The surface this nanobody covered, on an AAA family ATPase from Enterobacterales, ran from the face of a helix across neighboring strands and loops. It mixed exposed hydrophobic side chains with charged and polar ones.

Target sequence: YAGVGKTTQFRAVMTAVNMLPESERPRVVGLGPTHRAVGEMRSAGVDAQTLASFLHDTQLLQRSGETPNFSNTLFLLDESSMVGNTDMARAYALI

Starting nanobody: QVQLVESGGGLVQAGGSLRLSCAASGITVRDYVMGWYRQAPGKERELVAGITSEVGITYYADSVKGRFTISRDNAKNTVYLQMNSLKPEDTAVYYCAAESSRDPGLIYWGQGTQVTVSS

Predicted complex (target, then binder):
């Protein structure tokens, strides 16, 4: 089921990122399809929110005619329930 | 009742710094897209910096990138704009705004605080 083994994967990513010198370390942001998926990311130390809420927020800022700056940000996408999802297509177009 | 109260504006010489504060009541700033906008005389109001709800992804207009920093203190329910290396072109009224995707078209605005940068 979704989330089995993923927490270990998320922790491995965070361990690898934290091994980088602080000046080279990206901000890690998790995006998941459900509040449960987000909760699992958070339990692994990933700062996370649902993909839907992230897309809505960035759309609000984009109405000012400028693209949000995602430089130095590593996105962890939980795609387990997003196959064929319009939100996933929007995320790839945005990030 | 939602209220956004800006403070920290004033007169400063070019190259100086100011820190603006936006104290919110009636909403929780973490749950909103918070933004700082500015409007100079004869110009349209423009987004200067924004911070998304929850994880708080920040956004900066190209004209202020590297000089301004938006931040959020959820415990104080307050959003800040640290403005460094100020230029005369930064002279404007600065407004705090709060917006949620759950209420499309509804934007809460503060009354604004004047920032004047002399050369």
């Amino acid at each position: 089921y979704a989330g089995v083994g993923k927490t270990t994967q998320f922790r491995a990513v965070m361990t690898a990122v934290n091994m980088l010198p602080e000046s080279e370390r990206p901000r890690v942001v998790g995006l998941g399809p459900t509040h449960r998926a987000v909760g699992e990311m958070r339990s692994a130390g990933v700062d996370a929110q649902t993909l839907a809420s992230f897309l809505h927020d960035t759309q609000l800022l984009q109405r000012s005619g400028e693209t949000p700056n995602f430089s130095n940000t590593l996105f962890l996408l939980d795609e387990s329930s997003m196959v064929g999802n319009t939100d996933m297509a929007r995320a790839y177009a945005l990030i | 009742q939602v209220q956004l109260v800006e403070s920290g504006g004033g007169l400063v010489q070019a190259g100086g710094s100011l820190r603006l504060s936006c104290a919110a009541s009636g909403i929780t700033v973490r749950d909103y897209v918070m933004g700082w906008y500015r409007q100079a005389p004869g110009k349209e109001r423009e987004l200067v910096a924004g911070i998304t709800s929850e994880v708080g992804i920040t956004y900066y207009a190209d004209s202020v990138k590297g000089r301004f920093t938006i931040s959020r203190d959820n415990a104080k329910n307050t959003v800040y704009l640290q403005m460094n290396s100020l230029k005369p072109e930064d002279t404007a009224v600065y407004y705090c705004a709060a917006e949620s995707s759950r209420d499309p078209g509804l934007i809460y605005w503060g009354q604004g605080t004047q920032v004047t940068v002399s050369s």

Structures and binding outcomes here all came from computation, and none was measured. Residues are numbered sequentially along each chain, without an antibody numbering scheme.

At the start, the binder's CDR2 reached from the target's helical Asp57 to its Arg27, Gln49, Phe54 and Phe70. CDR1 and CDR3 met the helix around target Leu60, Leu61 and Arg63. Each mutant was compared with the template, meaning the best design so far.

## Mutant 1: positions 50, 52 and 55

Changing glycine 50 to tyrosine, threonine 52 to isoleucine and valine 55 to leucine gave a large predicted loss. In this CDR2 stretch, Gly50 had grazed target Leu61, Thr52 had rested on target Asp57, and Val55 had made backbone hydrogen bonds to target Arg27 and Gln49. The mutant had no reliable pose. All the replacements were larger, so crowding was a plausible cause.

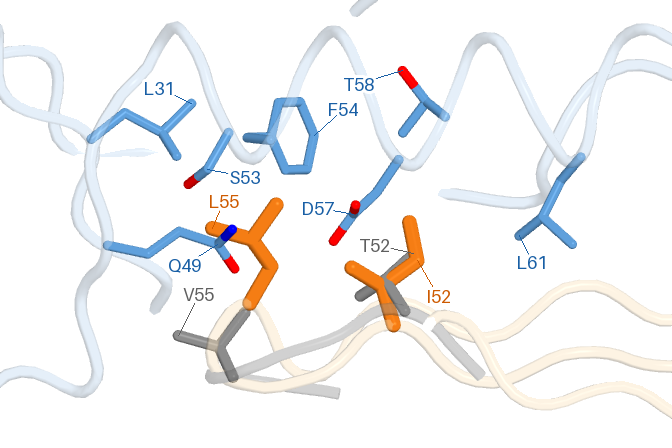
Valine 55 to leucine and threonine 52 to isoleucine on the template's pose near target Gln49, Asp57 and Leu61, with old side chains gray, new ones orange and target residues blue. Dashes in these pictures mark polar contacts in a single prediction; the text follows the consensus of the predictions, so the two can differ.

## Mutant 2: positions 54, 99 and 101

With glutamate 54 to proline, glutamate 99 to aspartate and serine 101 to tyrosine, predicted binding was far weaker. The binder's glutamates had formed salt bridges, Glu54 with target Arg42 and Glu99 with target Arg63, while Ser101 had touched target His56. No convincing complex emerged. Proline may have distorted CDR2, but the mutations could not be judged separately.

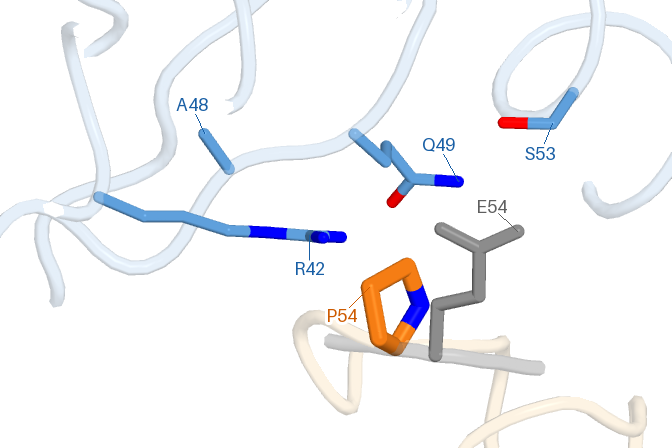
Glutamate 54 to proline, with target Arg42, Gln49 and Ser53.

## Mutant 3: position 107

Isoleucine 107 to valine left predicted binding about the same. Neither side chain kept a steady contact with the target from this CDR3 position, which probably explained the indifference.

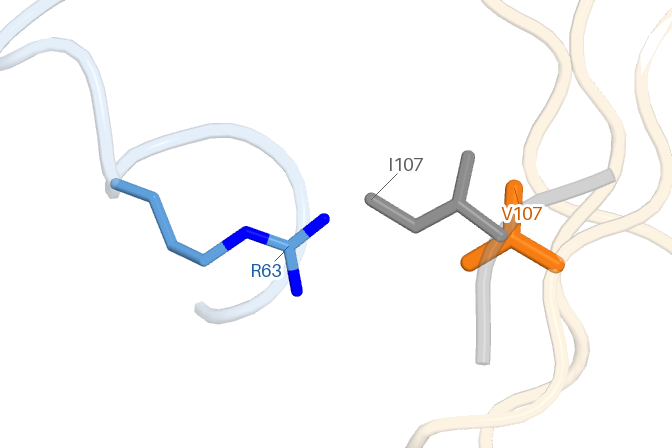
Isoleucine 107 to valine, with target Arg63.

## Mutant 4: positions 54, 56 and 107

For glutamate 54 to leucine, glycine 56 to leucine and isoleucine 107 to leucine, the predicted effect was strongly negative. The binder could not be placed with confidence. Leucine could not reproduce Glu54's salt bridge, and it might not have suited the backbone shape that let Gly56 hydrogen bond to target Arg27.

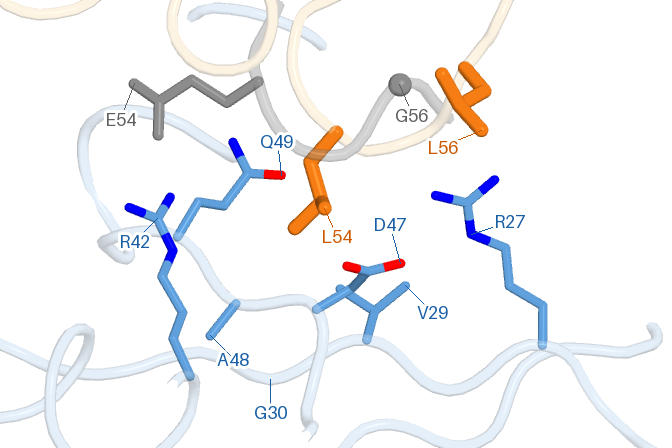
Glutamate 54 to leucine and glycine 56 to leucine, with target Arg27, Arg42 and Gln49.

## Mutant 5: positions 52, 53 and 54

Together, threonine 52 to lysine, serine 53 to tyrosine and glutamate 54 to arginine were predicted to weaken binding greatly. The binder's Ser53 had hydrogen bonded to target Asp57 through both backbone and side chain, with Thr52 alongside. No dependable pose remained. Bulk may have disrupted that arrangement, and the new arginine risked repulsion from target Arg42.

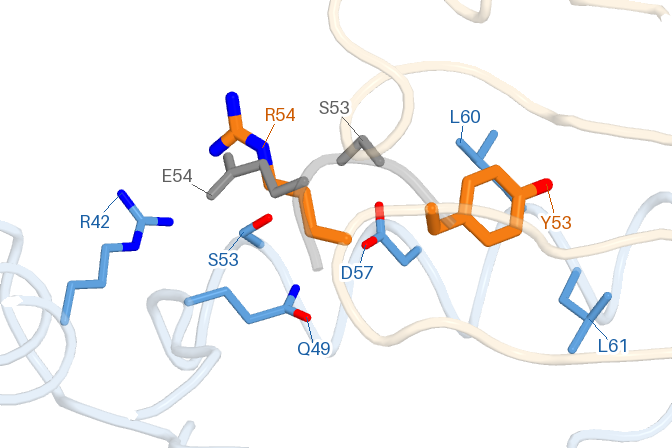
Glutamate 54 to arginine and serine 53 to tyrosine, with target Arg42, Gln49 and Asp57.

## Mutant 6: positions 50, 54 and 107

Glycine 50 to proline, glutamate 54 to glutamine and isoleucine 107 to aspartate produced a large predicted gain, and this mutant became the template. Proline's ring packed against target Leu61, which glycine had only brushed. Gln54 stayed on target Gln49 but lost the bridge to Arg42, while Asp107 formed a new one with target Arg63.

Elsewhere, binder Ile57 gained target Val29 and Phe75, and binder Tyr59 gained Phe70, as contacts with target Leu60, Ser64 and Thr67 fell away. Better hydrophobic packing around CDR2 was a likely contributor, though no single mutation could take the credit.

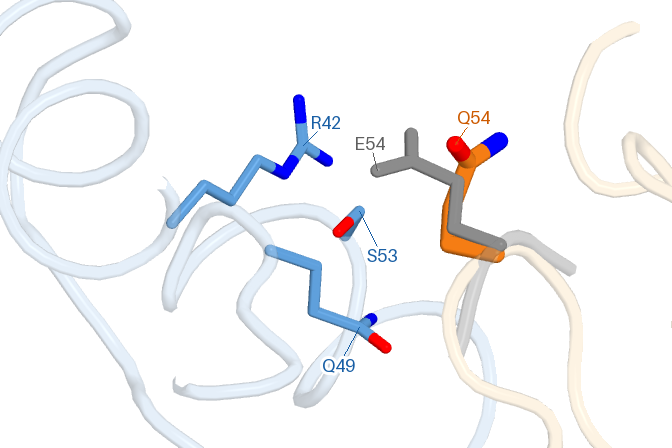
Glutamate 54 to glutamine, with target Arg42, Gln49 and Ser53.

## Mutant 7: position 54

Reverting glutamine 54 to glutamate was neutral by the score, so glutamine stayed. Glutamate still lay against target Gln49 and added a hydrogen bond to target Ser53, without recovering the Arg42 bridge. This suggested that glutamine had not driven the preceding predicted gain.

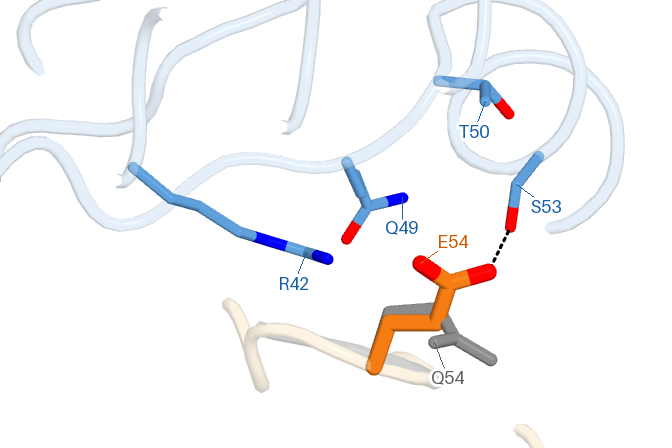
Glutamine 54 to glutamate, with target Arg42, Gln49 and Ser53.

## Mutant 8: positions 50, 52 and 107

The combination of proline 50 to glycine, threonine 52 to serine and aspartate 107 to threonine was inferior by the score. Ser52 still met target Asp57, but the packing of position 50 on target Leu61 faded and the Arg63 bridge disappeared. The pose shifted, and binder Ile57 and Tyr59 lost their recently acquired hydrophobic partners. New contacts, including a salt bridge from binder Arg30 to target Asp47, apparently did not compensate.

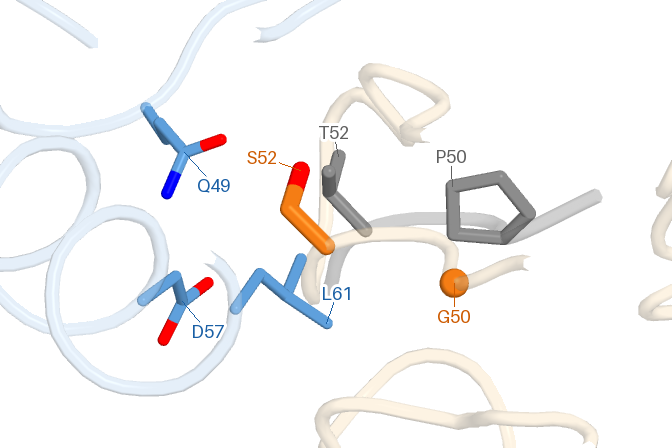
Threonine 52 to serine and proline 50 to glycine, with target Gln49, Asp57 and Leu61.

## Mutant 9: positions 53, 55 and 59

Predicted binding was much weaker after serine 53 to valine, valine 55 to isoleucine and tyrosine 59 to phenylalanine. The pose became uncertain. Val55 had sat among target Val29, Asp47, Ala48 and Gln49, and Tyr59 against target Leu61 and the loop from Pro68 to Phe70. Either fit could have suffered, but the clearest chemical loss was the hydroxyl that binder Ser53 had offered target Asp57.

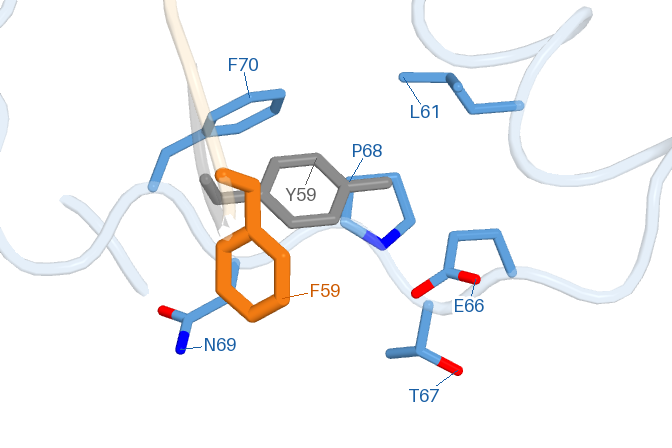
Tyrosine 59 to phenylalanine on the template's pose, with target Leu61, Pro68 and Phe70.

## Mutant 10: position 99

Glutamate 99 to tyrosine was predicted to strengthen binding and was carried forward. In the template, this CDR3 glutamate had only skimmed the target helix, whereas tyrosine packed against its Leu60, Leu61 and Ser64. An aromatic ring probably covered the leucines better than a carboxylate could. The predicted gain came even though binder Asp107 lost its bridge to target Arg63.

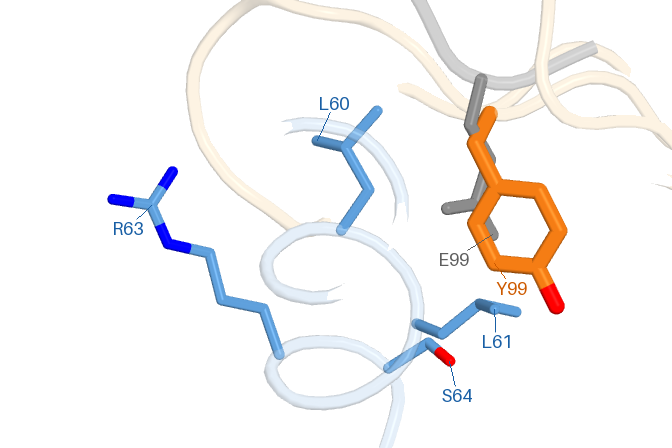
Glutamate 99 to tyrosine, with target Leu60, Leu61, Arg63 and Ser64.

## Mutant 11: position 54

On the new template, glutamine 54 to glutamate made no appreciable predicted difference and was not kept. Once more it held on to target Gln49 and added a hydrogen bond to target Ser53, which seemed to be worth little.

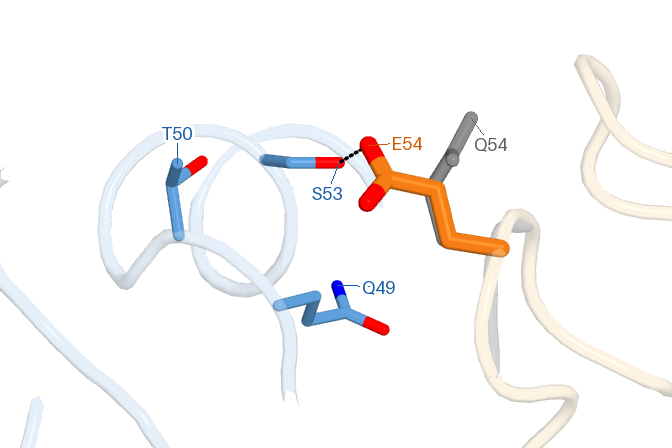
Glutamine 54 to glutamate, with target Gln49, Thr50 and Ser53.

## Mutant 12: positions 54 and 107

Pairing glutamine 54 to glutamate with aspartate 107 to valine had a positive predicted effect, and both entered the template. Glu54 made the same contacts as in mutant 11, where it had been neutral alone, which pointed to position 107.

Asp107 no longer had a steady partner, and valine only grazed target Ser64. However, the binder's framework Tyr37 gained a hydrogen bond to target Glu66, and its CDR3 Pro104 settled on target Leu60. Removing an unpaired charge may have helped these neighbors fit.

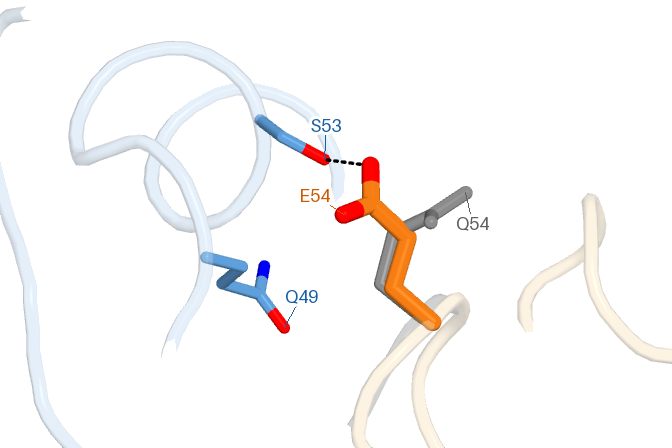
Glutamine 54 to glutamate, with target Gln49 and Ser53.

## Mutant 13: positions 53 and 54

A large predicted loss followed serine 53 to glutamate and glutamate 54 to glutamine. No trustworthy pose was found. Since glutamine and glutamate had been interchangeable at 54, position 53 was the likelier cause: a longer, negative side chain replaced the hydroxyl that had bonded to the equally negative target Asp57.

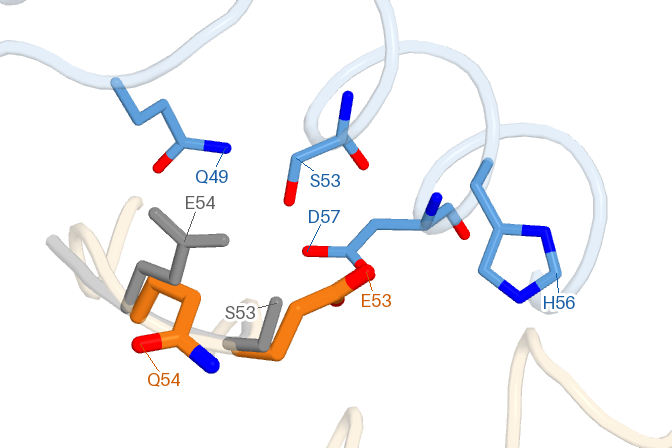
Serine 53 to glutamate and glutamate 54 to glutamine on the template's pose, with target Gln49, His56 and Asp57.

## Mutant 14: position 99

Tyrosine 99 to asparagine made predicted binding weaker. Asparagine still reached target Leu60 but not Leu61 or Ser64, and binder Tyr37 lost its hydrogen bond to target Glu66. The small polar side chain presumably left too much of the helix uncovered.

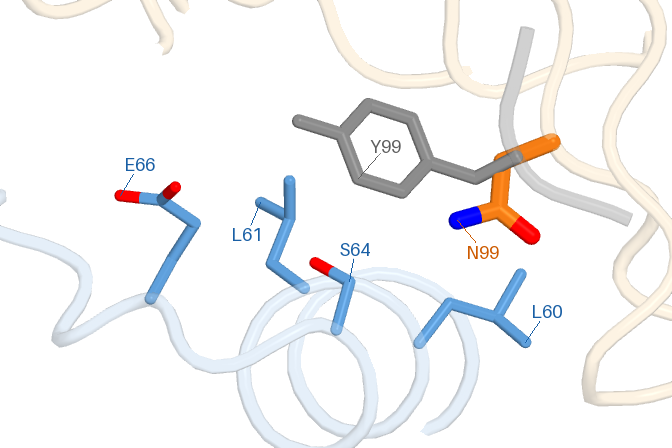
Tyrosine 99 to asparagine, with target Leu60, Leu61, Ser64 and Glu66.

## Mutant 15: position 53

Serine 53 to threonine was on a par with the template by the score, and serine stayed. Threonine preserved the backbone and side-chain hydrogen bonds to target Asp57 and added some packing there. Binder Arg30 also no longer sat close to the like-charged target Arg42, without evident benefit. Keeping a short hydroxyl side chain seemed to be what mattered.

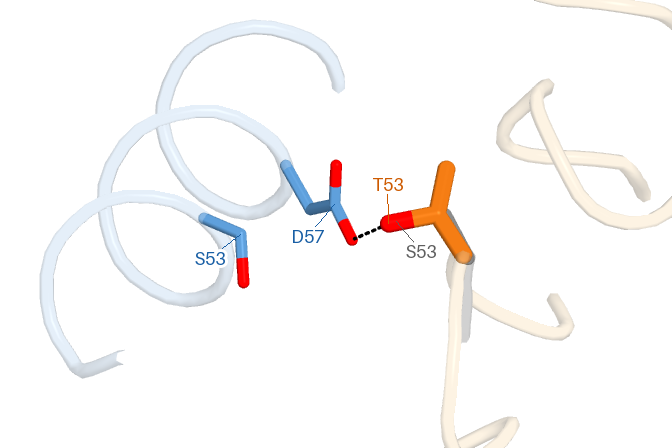
Binder serine 53 to threonine, with target Ser53 and Asp57.

## Mutant 16: position 33

The predicted effect of valine 33 to serine was sharply negative. This CDR1 valine had packed against target Asp57 and Leu61, and with serine no credible pose was left. As the only mutation, it marked Val33 as important, probably because its branched hydrophobic side chain filled space against the helix.

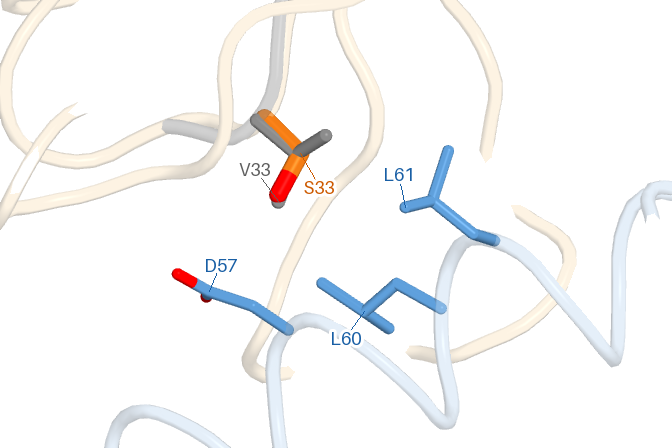
Valine 33 to serine on the template's pose, with target Asp57, Leu60 and Leu61.

## Mutant 17: positions 53, 105 and 107

Serine 53 to asparagine, glycine 105 to valine and valine 107 to threonine were far inferior by the score. The modelled complex was unreliable. The CDR3 residues had made only glancing contacts, Gly105 with target Arg63 and Ser64 and Val107 with Ser64. Asparagine may have fitted poorly against target Asp57, or losing glycine may have reshaped CDR3.

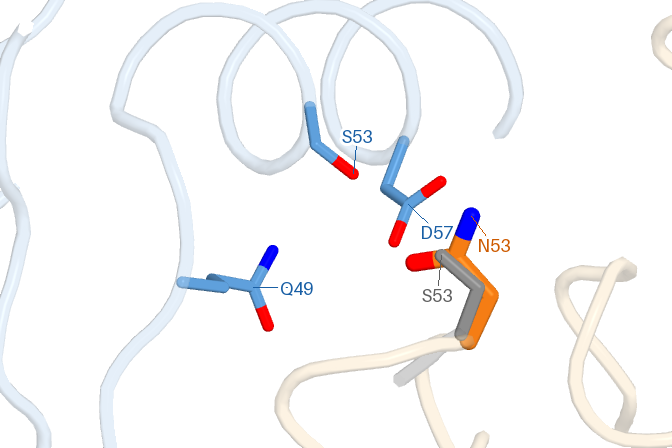
Binder serine 53 to asparagine on the template's pose, with target Gln49, Ser53 and Asp57.

## Mutant 18: position 54

Predicted binding held level with glutamate 54 to aspartate, which was not adopted. The shorter acid stayed on target Gln49 and traded the hydrogen bond to target Ser53 for a salt bridge with Arg42. Neither polar partner appeared to offer an advantage.

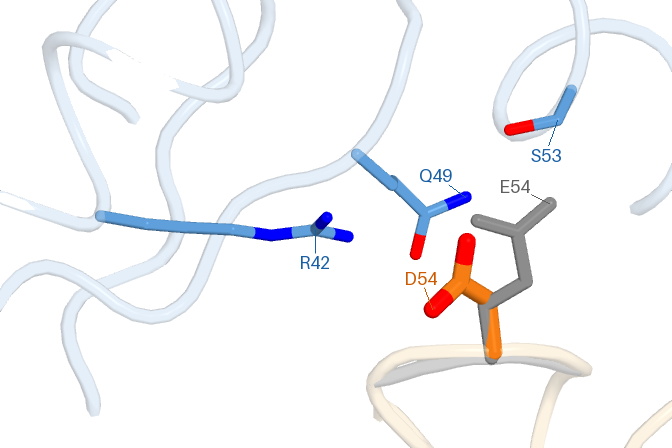
Glutamate 54 to aspartate, with target Arg42, Gln49 and Ser53.

## Mutant 19: positions 99 and 101

Tyrosine 99 to tryptophan with serine 101 to arginine brought neither a clear predicted gain nor a loss, leaving the template unchanged. Tryptophan covered target Leu60 and Leu61 and hydrogen bonded to Ser64. Arg101, like serine, scarcely met target His56 and Leu60. A second large aromatic thus seemed able to do tyrosine's job.

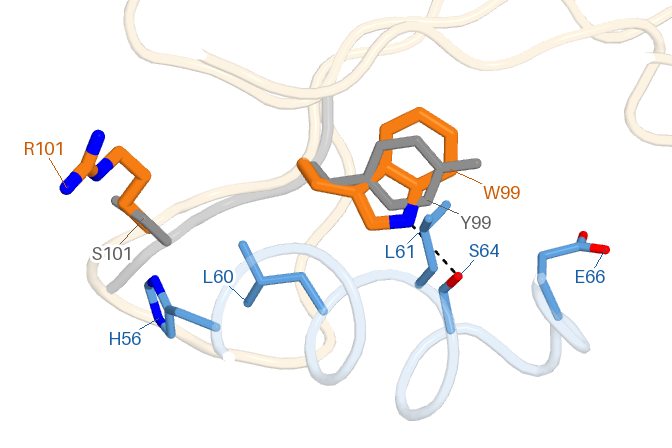
Tyrosine 99 to tryptophan and serine 101 to arginine, with target His56, Leu60, Leu61 and Ser64.

## What the target wanted

The best design was mutant 12, with far stronger predicted binding than the start and a confidently modelled interface. Its net mutations were glycine 50 to proline, glutamate 99 to tyrosine and isoleucine 107 to valine.

Final nanobody: QVQLVESGGGLVQAGGSLRLSCAASGITVRDYVMGWYRQAPGKERELVAPITSEVGITYYADSVKGRFTISRDNAKNTVYLQMNSLKPEDTAVYYCAAYSSRDPGLVYWGQGTQVTVSS

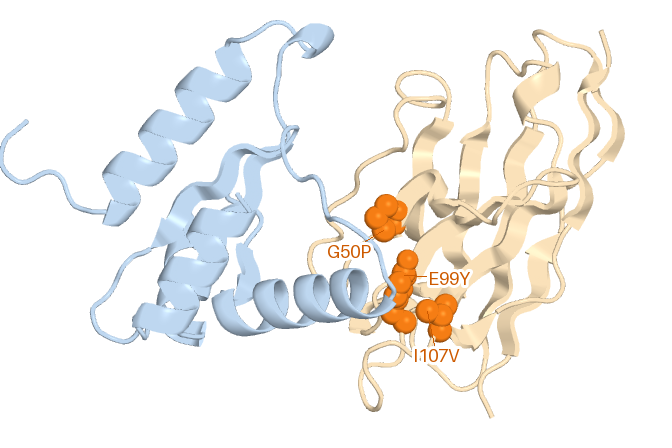
The final complex, with the target pale blue, the binder pale orange and side chains that differ from the start as orange spheres.

The predictions favored hydrophobic cover for the target's Leu60 and Leu61: valine at binder position 33, a large aromatic at 99 and probably proline at 50, although that was never tested alone. Target Asp57 was best served by serine or threonine at binder position 53. Binder Val55 and Gly56 supplied backbone hydrogen bonds to the target's strands, while Ile57 and Tyr59 covered the patch around target Phe70.

Salt bridges seemed to count for less. Binder position 54 accepted glutamate, glutamine or aspartate, and once Tyr99 was present, valine at 107 was favored over an unpaired aspartate.

The clearest things to avoid, by these predictions, were small polar side chains at binder positions 33 and 99. Every mutant that put anything but serine or threonine at 53, or enlarged 55 or 56, also lost its predicted pose, though each carried other mutations too.